The starting design is a 64-residue minibinder that sits against its target, a bacterial iron-only hydrogenase system regulator, with a helix and a strand.

Target sequence: MHAKRHLICGIHITDRLQHAVKVQELLTQYGKFIKTRLGLHEVGEGNDSPNGLLLLEFLDDEAAFTKFTGDIAKVEGIEVQKMIFEHP

Starting design: GVVEVGGVVVETLDAPEELLEEALKLFLKLALKPDPEFVTVVVVITYDPEEKRVTMVIRQVRLQ

The two are predicted to dock like this:
């Protein structure tokens, strides 16, 4: 019985209103490779928070995962961190 | 459907995969431009490639 890989990345978006279109384009392009998308936000000072935080869980396709994380890391204002787990 | 218990509002949406792009637009709007009425916003989209369905769950906690 072989454990399925878990391909997860975190995406921090500085100045999210300026970069939202590029983020949406990439999420659409890779849309069927992504199993789960989680958006997190805590509102403390109204609706003018400059940053966004997304977590993505990819289907088990390492090539798509690697390409997506490389492509989105090139977008201005984006930081990407990856987590790859190879055990259940 | 929409359910509210104790200031926690949960909305669940289910759609065919053809509406994934529209679901993503709503996802990004909620994740990146939250309504200040809520203290915490969690938005999740799940895609099922076998059933070709998209499920979206929106959980928001009201500021009391």

All structures and binding effects described here are computed, not measured.

The binder's third strand pairs with the target through backbone hydrogen bonds, running from binder Val39 to Tyr47 alongside target Val43 to Lys35. The binder's first helix supplies side chains: Phe27 rests on target Arg37, Leu38, Gly39 and Leu54, while Leu20, Glu21, Leu24 and Leu28 meet a helical stretch of the target. Nearby, binder Glu17 forms a salt bridge with target Lys32. Each variant makes one change to the best design so far.

## Leu63→Arg

Binder Leu63, in a loop near the chain's end, has no steady contact with the target. Is the Leu63→Arg variant predicted to retain less affinity than the starting design?

Result: No, it is predicted to hold more, and the change is carried forward. Arg63 only grazes target Val43. Elsewhere, binder Leu28 gains target Val23 and binder Leu32 gains target Ile13 and Ala20, while binder Leu24 leaves target Arg37. The helix may sit better, though the new arginine's own contact does not explain why.

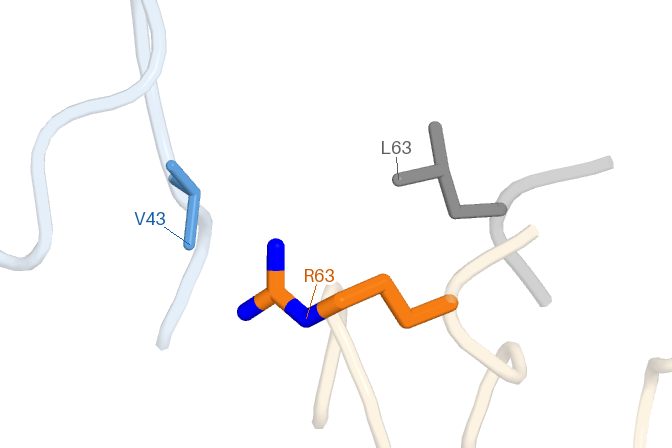
Leu63→Arg beside target Val43, with the old side chain in gray, the new one in orange and target residues in blue. Only one of the repeated predictions is pictured each time, with dashes for its possible hydrogen bonds; only those that persist from model to model count as bonds in the text.

## Leu32→Glu

Binder Leu32, on the helix, lies against target Ile13, Arg16 and Ala20 and makes a backbone hydrogen bond to Arg16. Does predicted binding survive Leu32→Glu intact?

Result: No, it weakens sharply in the prediction, and leucine stays. No reliable bound arrangement emerges. A likely reason is the cost of placing a charged carboxylate against a largely nonpolar patch.

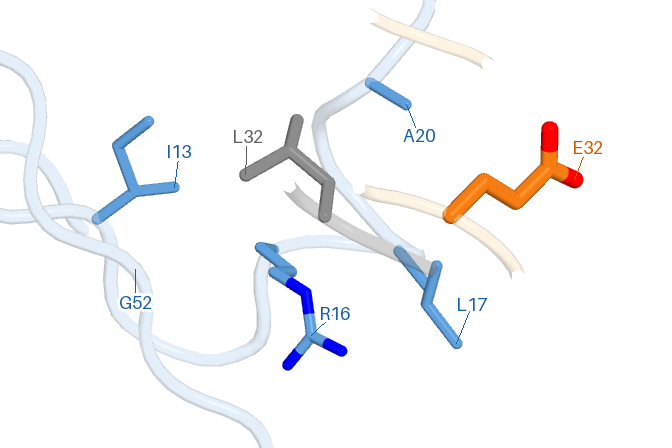
Leu32→Glu with target Ile13, Arg16, Leu17, Ala20 and Gly52.

## Val44→Tyr

Binder Val44, on the pairing strand, lightly brushes target Thr36, Arg37 and Leu38. Is the Val44→Tyr variant likely to gain or lose affinity?

Result: It is likely to lose affinity, and is set aside. The tyrosine packs against target Leu38, and binder Ala31 gains a backbone hydrogen bond to target His41. However, the binder helix loses packing with target Ile13, Val23 and Gly39, suggesting that the large ring is accommodated at the helix's expense.

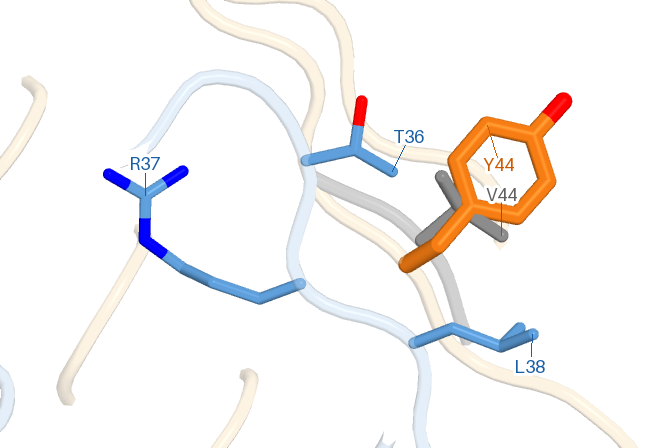
Val44→Tyr with target Thr36, Arg37 and Leu38.

## Ile45→Pro

Binder Ile45, on the same strand, pairs backbone to backbone with target Arg37 and also packs against it. Is the Ile45→Pro variant expected to retain less affinity than the best design so far?

Result: Yes, it is expected to retain far less, so isoleucine remains. The variant cannot be placed on the target with confidence. Proline lacks an amide hydrogen and restricts the backbone, which probably disrupts the strand pairing.

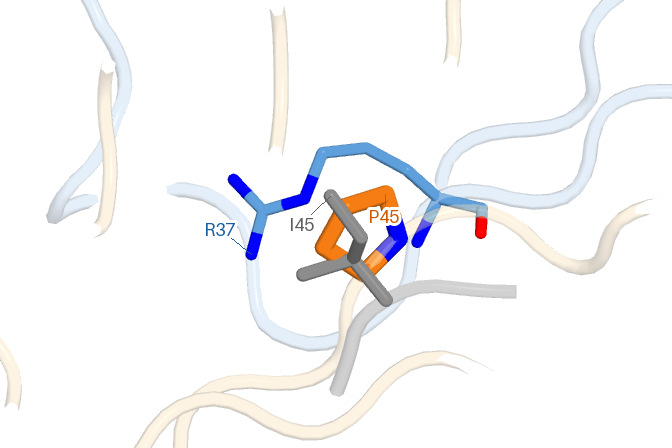
Ile45→Pro, laid onto the earlier design's pose, beside target Arg37.

## Leu32→Val

Back on the helix, binder Leu32 still touches target Ile13, Arg16 and Ala20. Does modelled binding survive Leu32→Val intact?

Result: No, modelled binding weakens, and the change is dropped. Valine touches target Leu17 in place of leucine's partners, and the hydrogen bond to target Arg16 disappears. The helix gains contacts with target Leu27 and Arg37, while binder Val43 stops packing against target Gly39. Being nonpolar seems insufficient here: valine has a shorter reach and suits a helix less well.

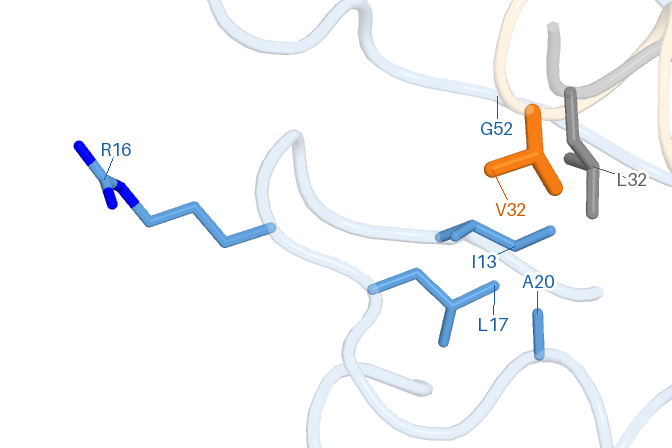
Leu32→Val with target Ile13, Arg16, Leu17, Ala20 and Gly52.

## Val43→Met

Binder Val43, midway along the pairing strand, shares a backbone hydrogen bond with target Gly39 and rests against it. Is Val43→Met likely to raise or lower affinity?

Result: It is likely to lower affinity greatly, and valine is kept. There is no dependable model of this complex to inspect. Valine's compact, branched shape favors strands, and the longer methionine may not fit where the chains meet.

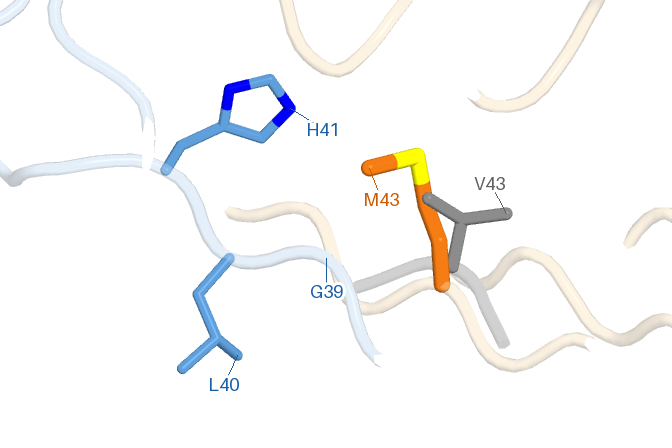
Val43→Met with target Gly39, Leu40 and His41.

## Leu24→Asp

Binder Leu24, on the helix, leans on target Leu27 and Thr28. Is the Leu24→Asp variant predicted to retain less affinity than the best design so far?

Result: No, it is predicted to hold more, and Asp24 is carried forward with Arg63. The aspartate lies against target Arg37 and forms a salt bridge with it. Binder Leu20, Lys25 and Phe27 also gain contacts with target Lys32, Gln24 and Leu27, respectively. Pairing with the arginine's positive charge appears to be worth more than leucine's nonpolar packing.

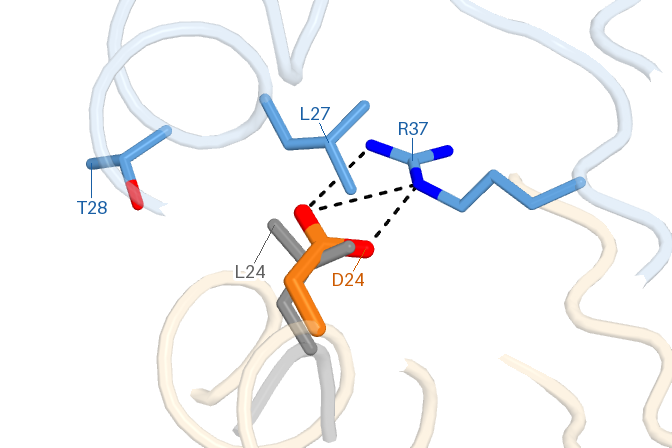
Leu24→Asp with target Leu27, Thr28 and Arg37.

## Ile45→Thr

Binder Ile45 meets target Arg37 through both strand pairing and packing. Does predicted binding survive Ile45→Thr intact?

Result: Yes, it is predicted to be about the same, so the design keeps isoleucine. Threonine preserves both interactions. Like isoleucine, it branches next to the backbone and suits a strand, which may matter more here than its polarity.

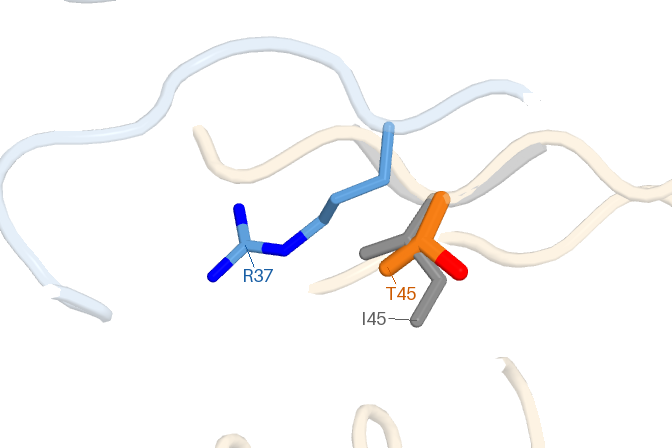
Ile45→Thr beside target Arg37.

## Val43→Lys

In the best design so far, binder Val43 pairs with the backbone of target Gly39. Is the Val43→Lys variant likely to gain or lose affinity?

Result: It is likely to lose a great deal, and is discarded. The backbone bond persists, but binder Asp24, Phe27 and Leu32 lose packing with target Arg37, Leu27 and Ile13, respectively. Since uncharged methionine also fares badly, the shared problem is probably a long side chain where a compact one fits.

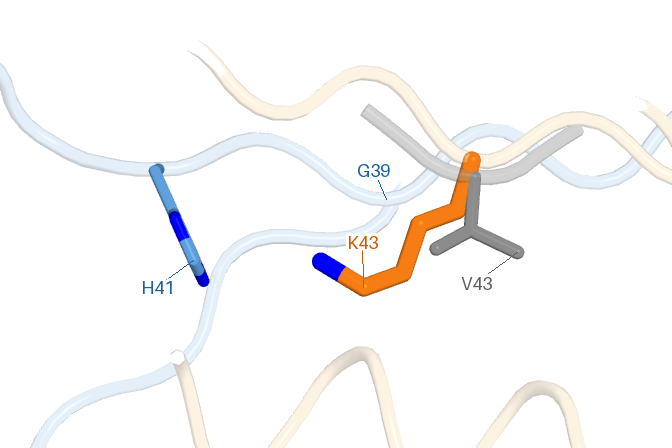
Val43→Lys with target Gly39 and His41.

## Glu21→His

Binder Glu21, early in the helix, touches target Thr28. Is the Glu21→His variant expected to retain less affinity than the best design so far?

Result: No, it is expected to retain about the same, and glutamate stays. Histidine touches the same threonine, suggesting that this contact does not depend on a negative charge.

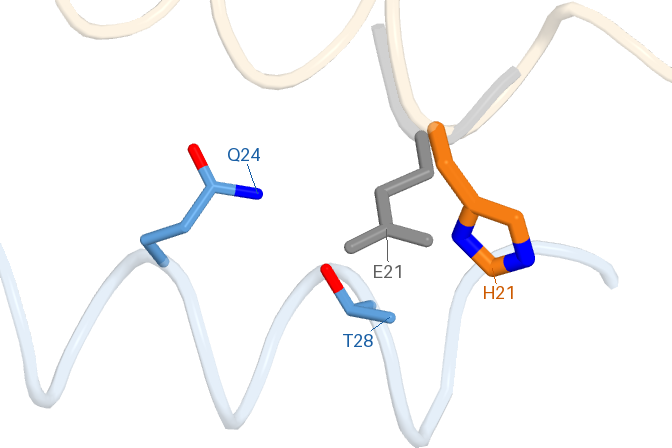
Glu21→His with target Gln24 and Thr28.

## Phe27→Gln

Binder Phe27 reaches from the helix to target Leu27, Arg37, Leu38, Gly39 and Leu54. Does computed binding survive Phe27→Gln intact?

Result: No, computed binding weakens greatly, and phenylalanine is retained. Of those partners, glutamine keeps only Leu54, and binder Leu32 loses its hydrogen bond to target Arg16. The broad aromatic ring probably fills a space between the target's helix and strands that a flexible polar side chain cannot.

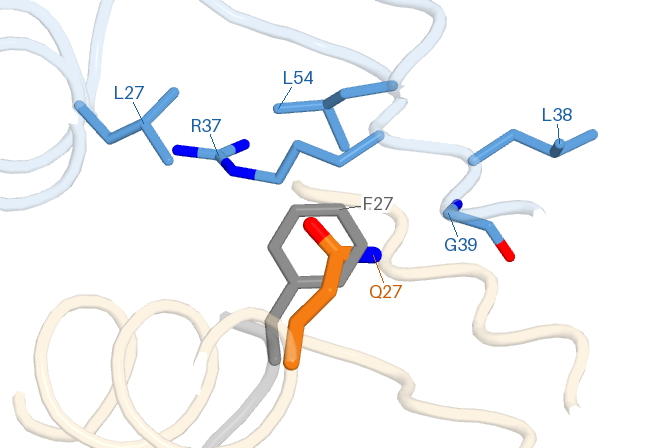
Phe27→Gln with target Leu27, Arg37, Leu38, Gly39 and Leu54.

## Asp24→Asn

Binder Asp24 sits against target Arg37, joined to it by a salt bridge. Is Asp24→Asn likely to raise or lower affinity?

Result: It is likely to lower affinity sharply, so aspartate remains. The prediction settles on no trustworthy placement. Asparagine is nearly the same size but neutral, which points to the negative charge as aspartate's main contribution.

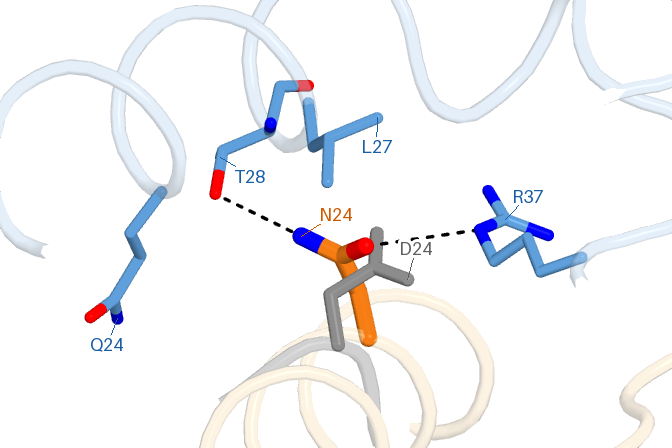
Asp24→Asn with target Gln24, Leu27, Thr28 and Arg37.

## Thr40→Leu

Binder Thr40, on the pairing strand, makes only glancing contact with target His41 and Glu42. Is the Thr40→Leu variant predicted to retain less affinity than the best design so far?

Result: No, predicted affinity is about level, and the change is not adopted. Leucine packs against target Glu42, but a nonpolar side chain probably gains little from a charged partner.

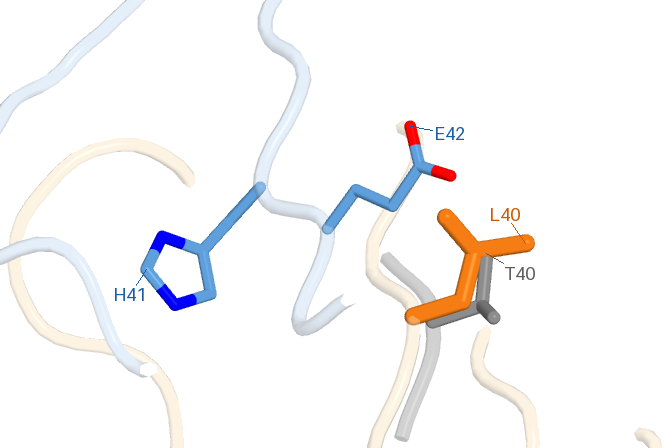
Thr40→Leu with target His41 and Glu42.

## Leu28→Gln

Binder Leu28 lies helix to helix against target Val23, Gln24 and Leu27. Does modelled binding survive Leu28→Gln intact?

Result: No, it weakens in the model, and leucine stays. Glutamine hydrogen-bonds to target Thr28 and still touches target Gln24 and Leu27, but loses Val23. Binder Leu32 picks up target Val23 and Gln24, while binder Leu20, Glu21 and Lys25 each lose packing. The new hydrogen bond apparently does not repay the disturbed fit between the helices.

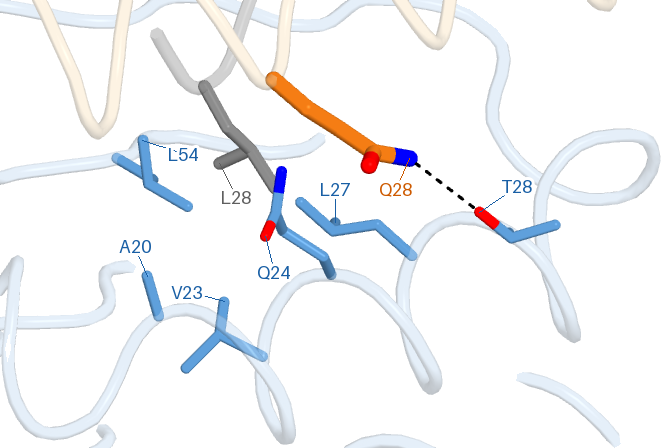
Leu28→Gln with target Ala20, Val23, Gln24, Leu27, Thr28 and Leu54.

## Ile45→Val

Binder Ile45 still packs against target Arg37 and bonds to its backbone. Is the Ile45→Val variant likely to gain or lose affinity?

Result: Likely neither; affinity probably holds, and the design is unchanged. Valine keeps both interactions, although binder Asp24 loses its packing against that arginine. Together with threonine and proline, this suggests that the position chiefly needs a residue that supports strand pairing.

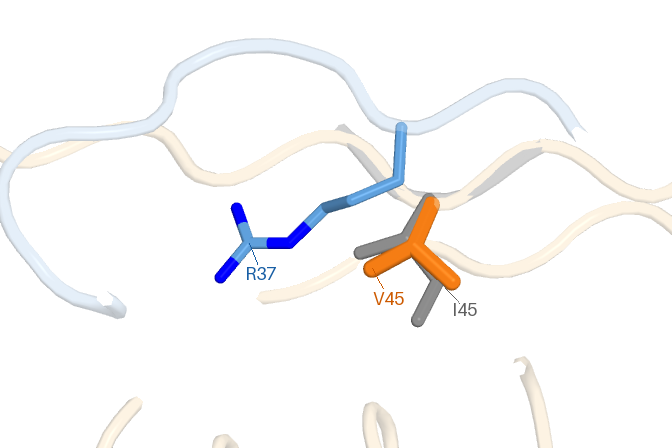
Ile45→Val beside target Arg37.

## Ala23→Leu

Binder Ala23 is on the helix and makes no lasting contact with the target. Is the Ala23→Leu variant expected to retain less affinity than the best design so far?

Result: Yes, it is expected to retain far less, and alanine is kept. Leucine does not engage the target either. Binder Glu17 gains packing with target Lys32 and binder Leu20 loses target Gly31, shifts that hardly explain so large an effect. The extra bulk may crowd the binder's own fold.

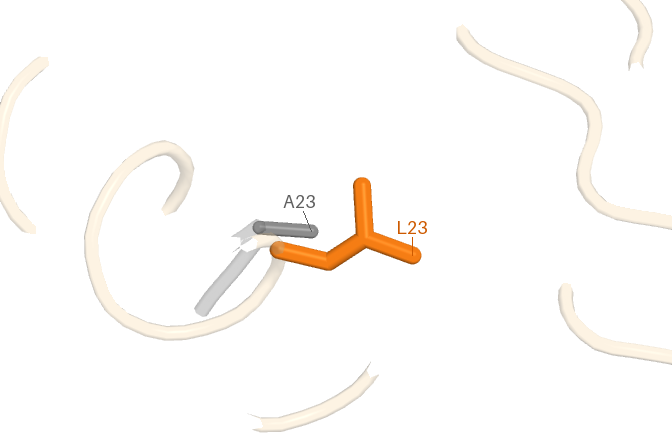
Ala23→Leu, with no target residue close enough to be drawn.

## Ala31→Ile

Binder Ala31, late in the helix, rests on target Gly39. Does predicted binding survive Ala31→Ile intact?

Result: Yes, and it is predicted to improve greatly, so the change is kept. Isoleucine covers target Gly39 and Leu40 and makes a backbone hydrogen bond to target His41. Binder Val44 gains packing with target Leu38, while binder Leu32 gives up its contacts with target Arg16. The larger nonpolar side chain probably fills space that alanine leaves empty over the target strand.

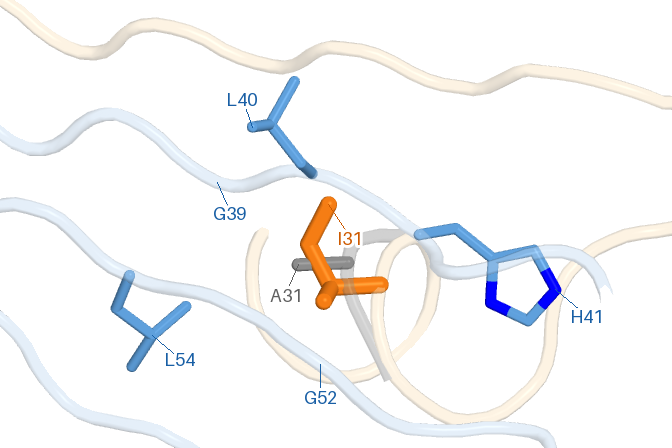
Ala31→Ile with target Gly39, Leu40, His41, Gly52 and Leu54.

## What the target wants

The best design overall carries Leu24→Asp + Ala31→Ile + Leu63→Arg. It is predicted to bind far better than the start, and its interface is modelled with confidence.

Final design: GVVEVGGVVVETLDAPEELLEEADKLFLKLILKPDPEFVTVVVVITYDPEEKRVTMVIRQVRRQ

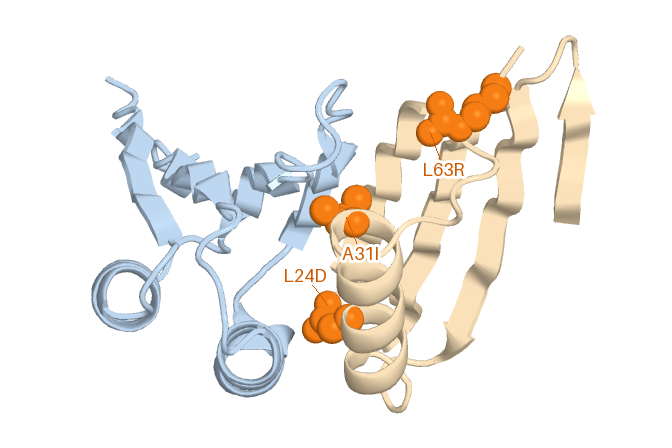
The whole final complex, with the target in pale blue, the binder in pale orange and the side chains that differ from the start as orange spheres.

The predictions favor a binder strand whose positions 41, 43, 45 and 47 pair with the backbone of target His41, Gly39, Arg37 and Lys35. Binder position 43 does best with compact valine, and far worse with methionine or lysine. Position 44 prefers valine to tyrosine, and position 45 accepts isoleucine, valine or threonine but not proline.

On the binder helix, they favor a negative charge at 24, facing target Arg37, followed by a nonpolar surface: an aromatic ring at 27, leucines at 28 and 32, and isoleucine at 31. The changes to avoid are neutral asparagine at 24, glutamine at 27 or 28, glutamate or valine at 32, and leucine's bulk at 23. Binder positions 21 and 40 tolerate the alternatives tried, and arginine is favored over leucine at 63, for reasons the contacts leave unclear.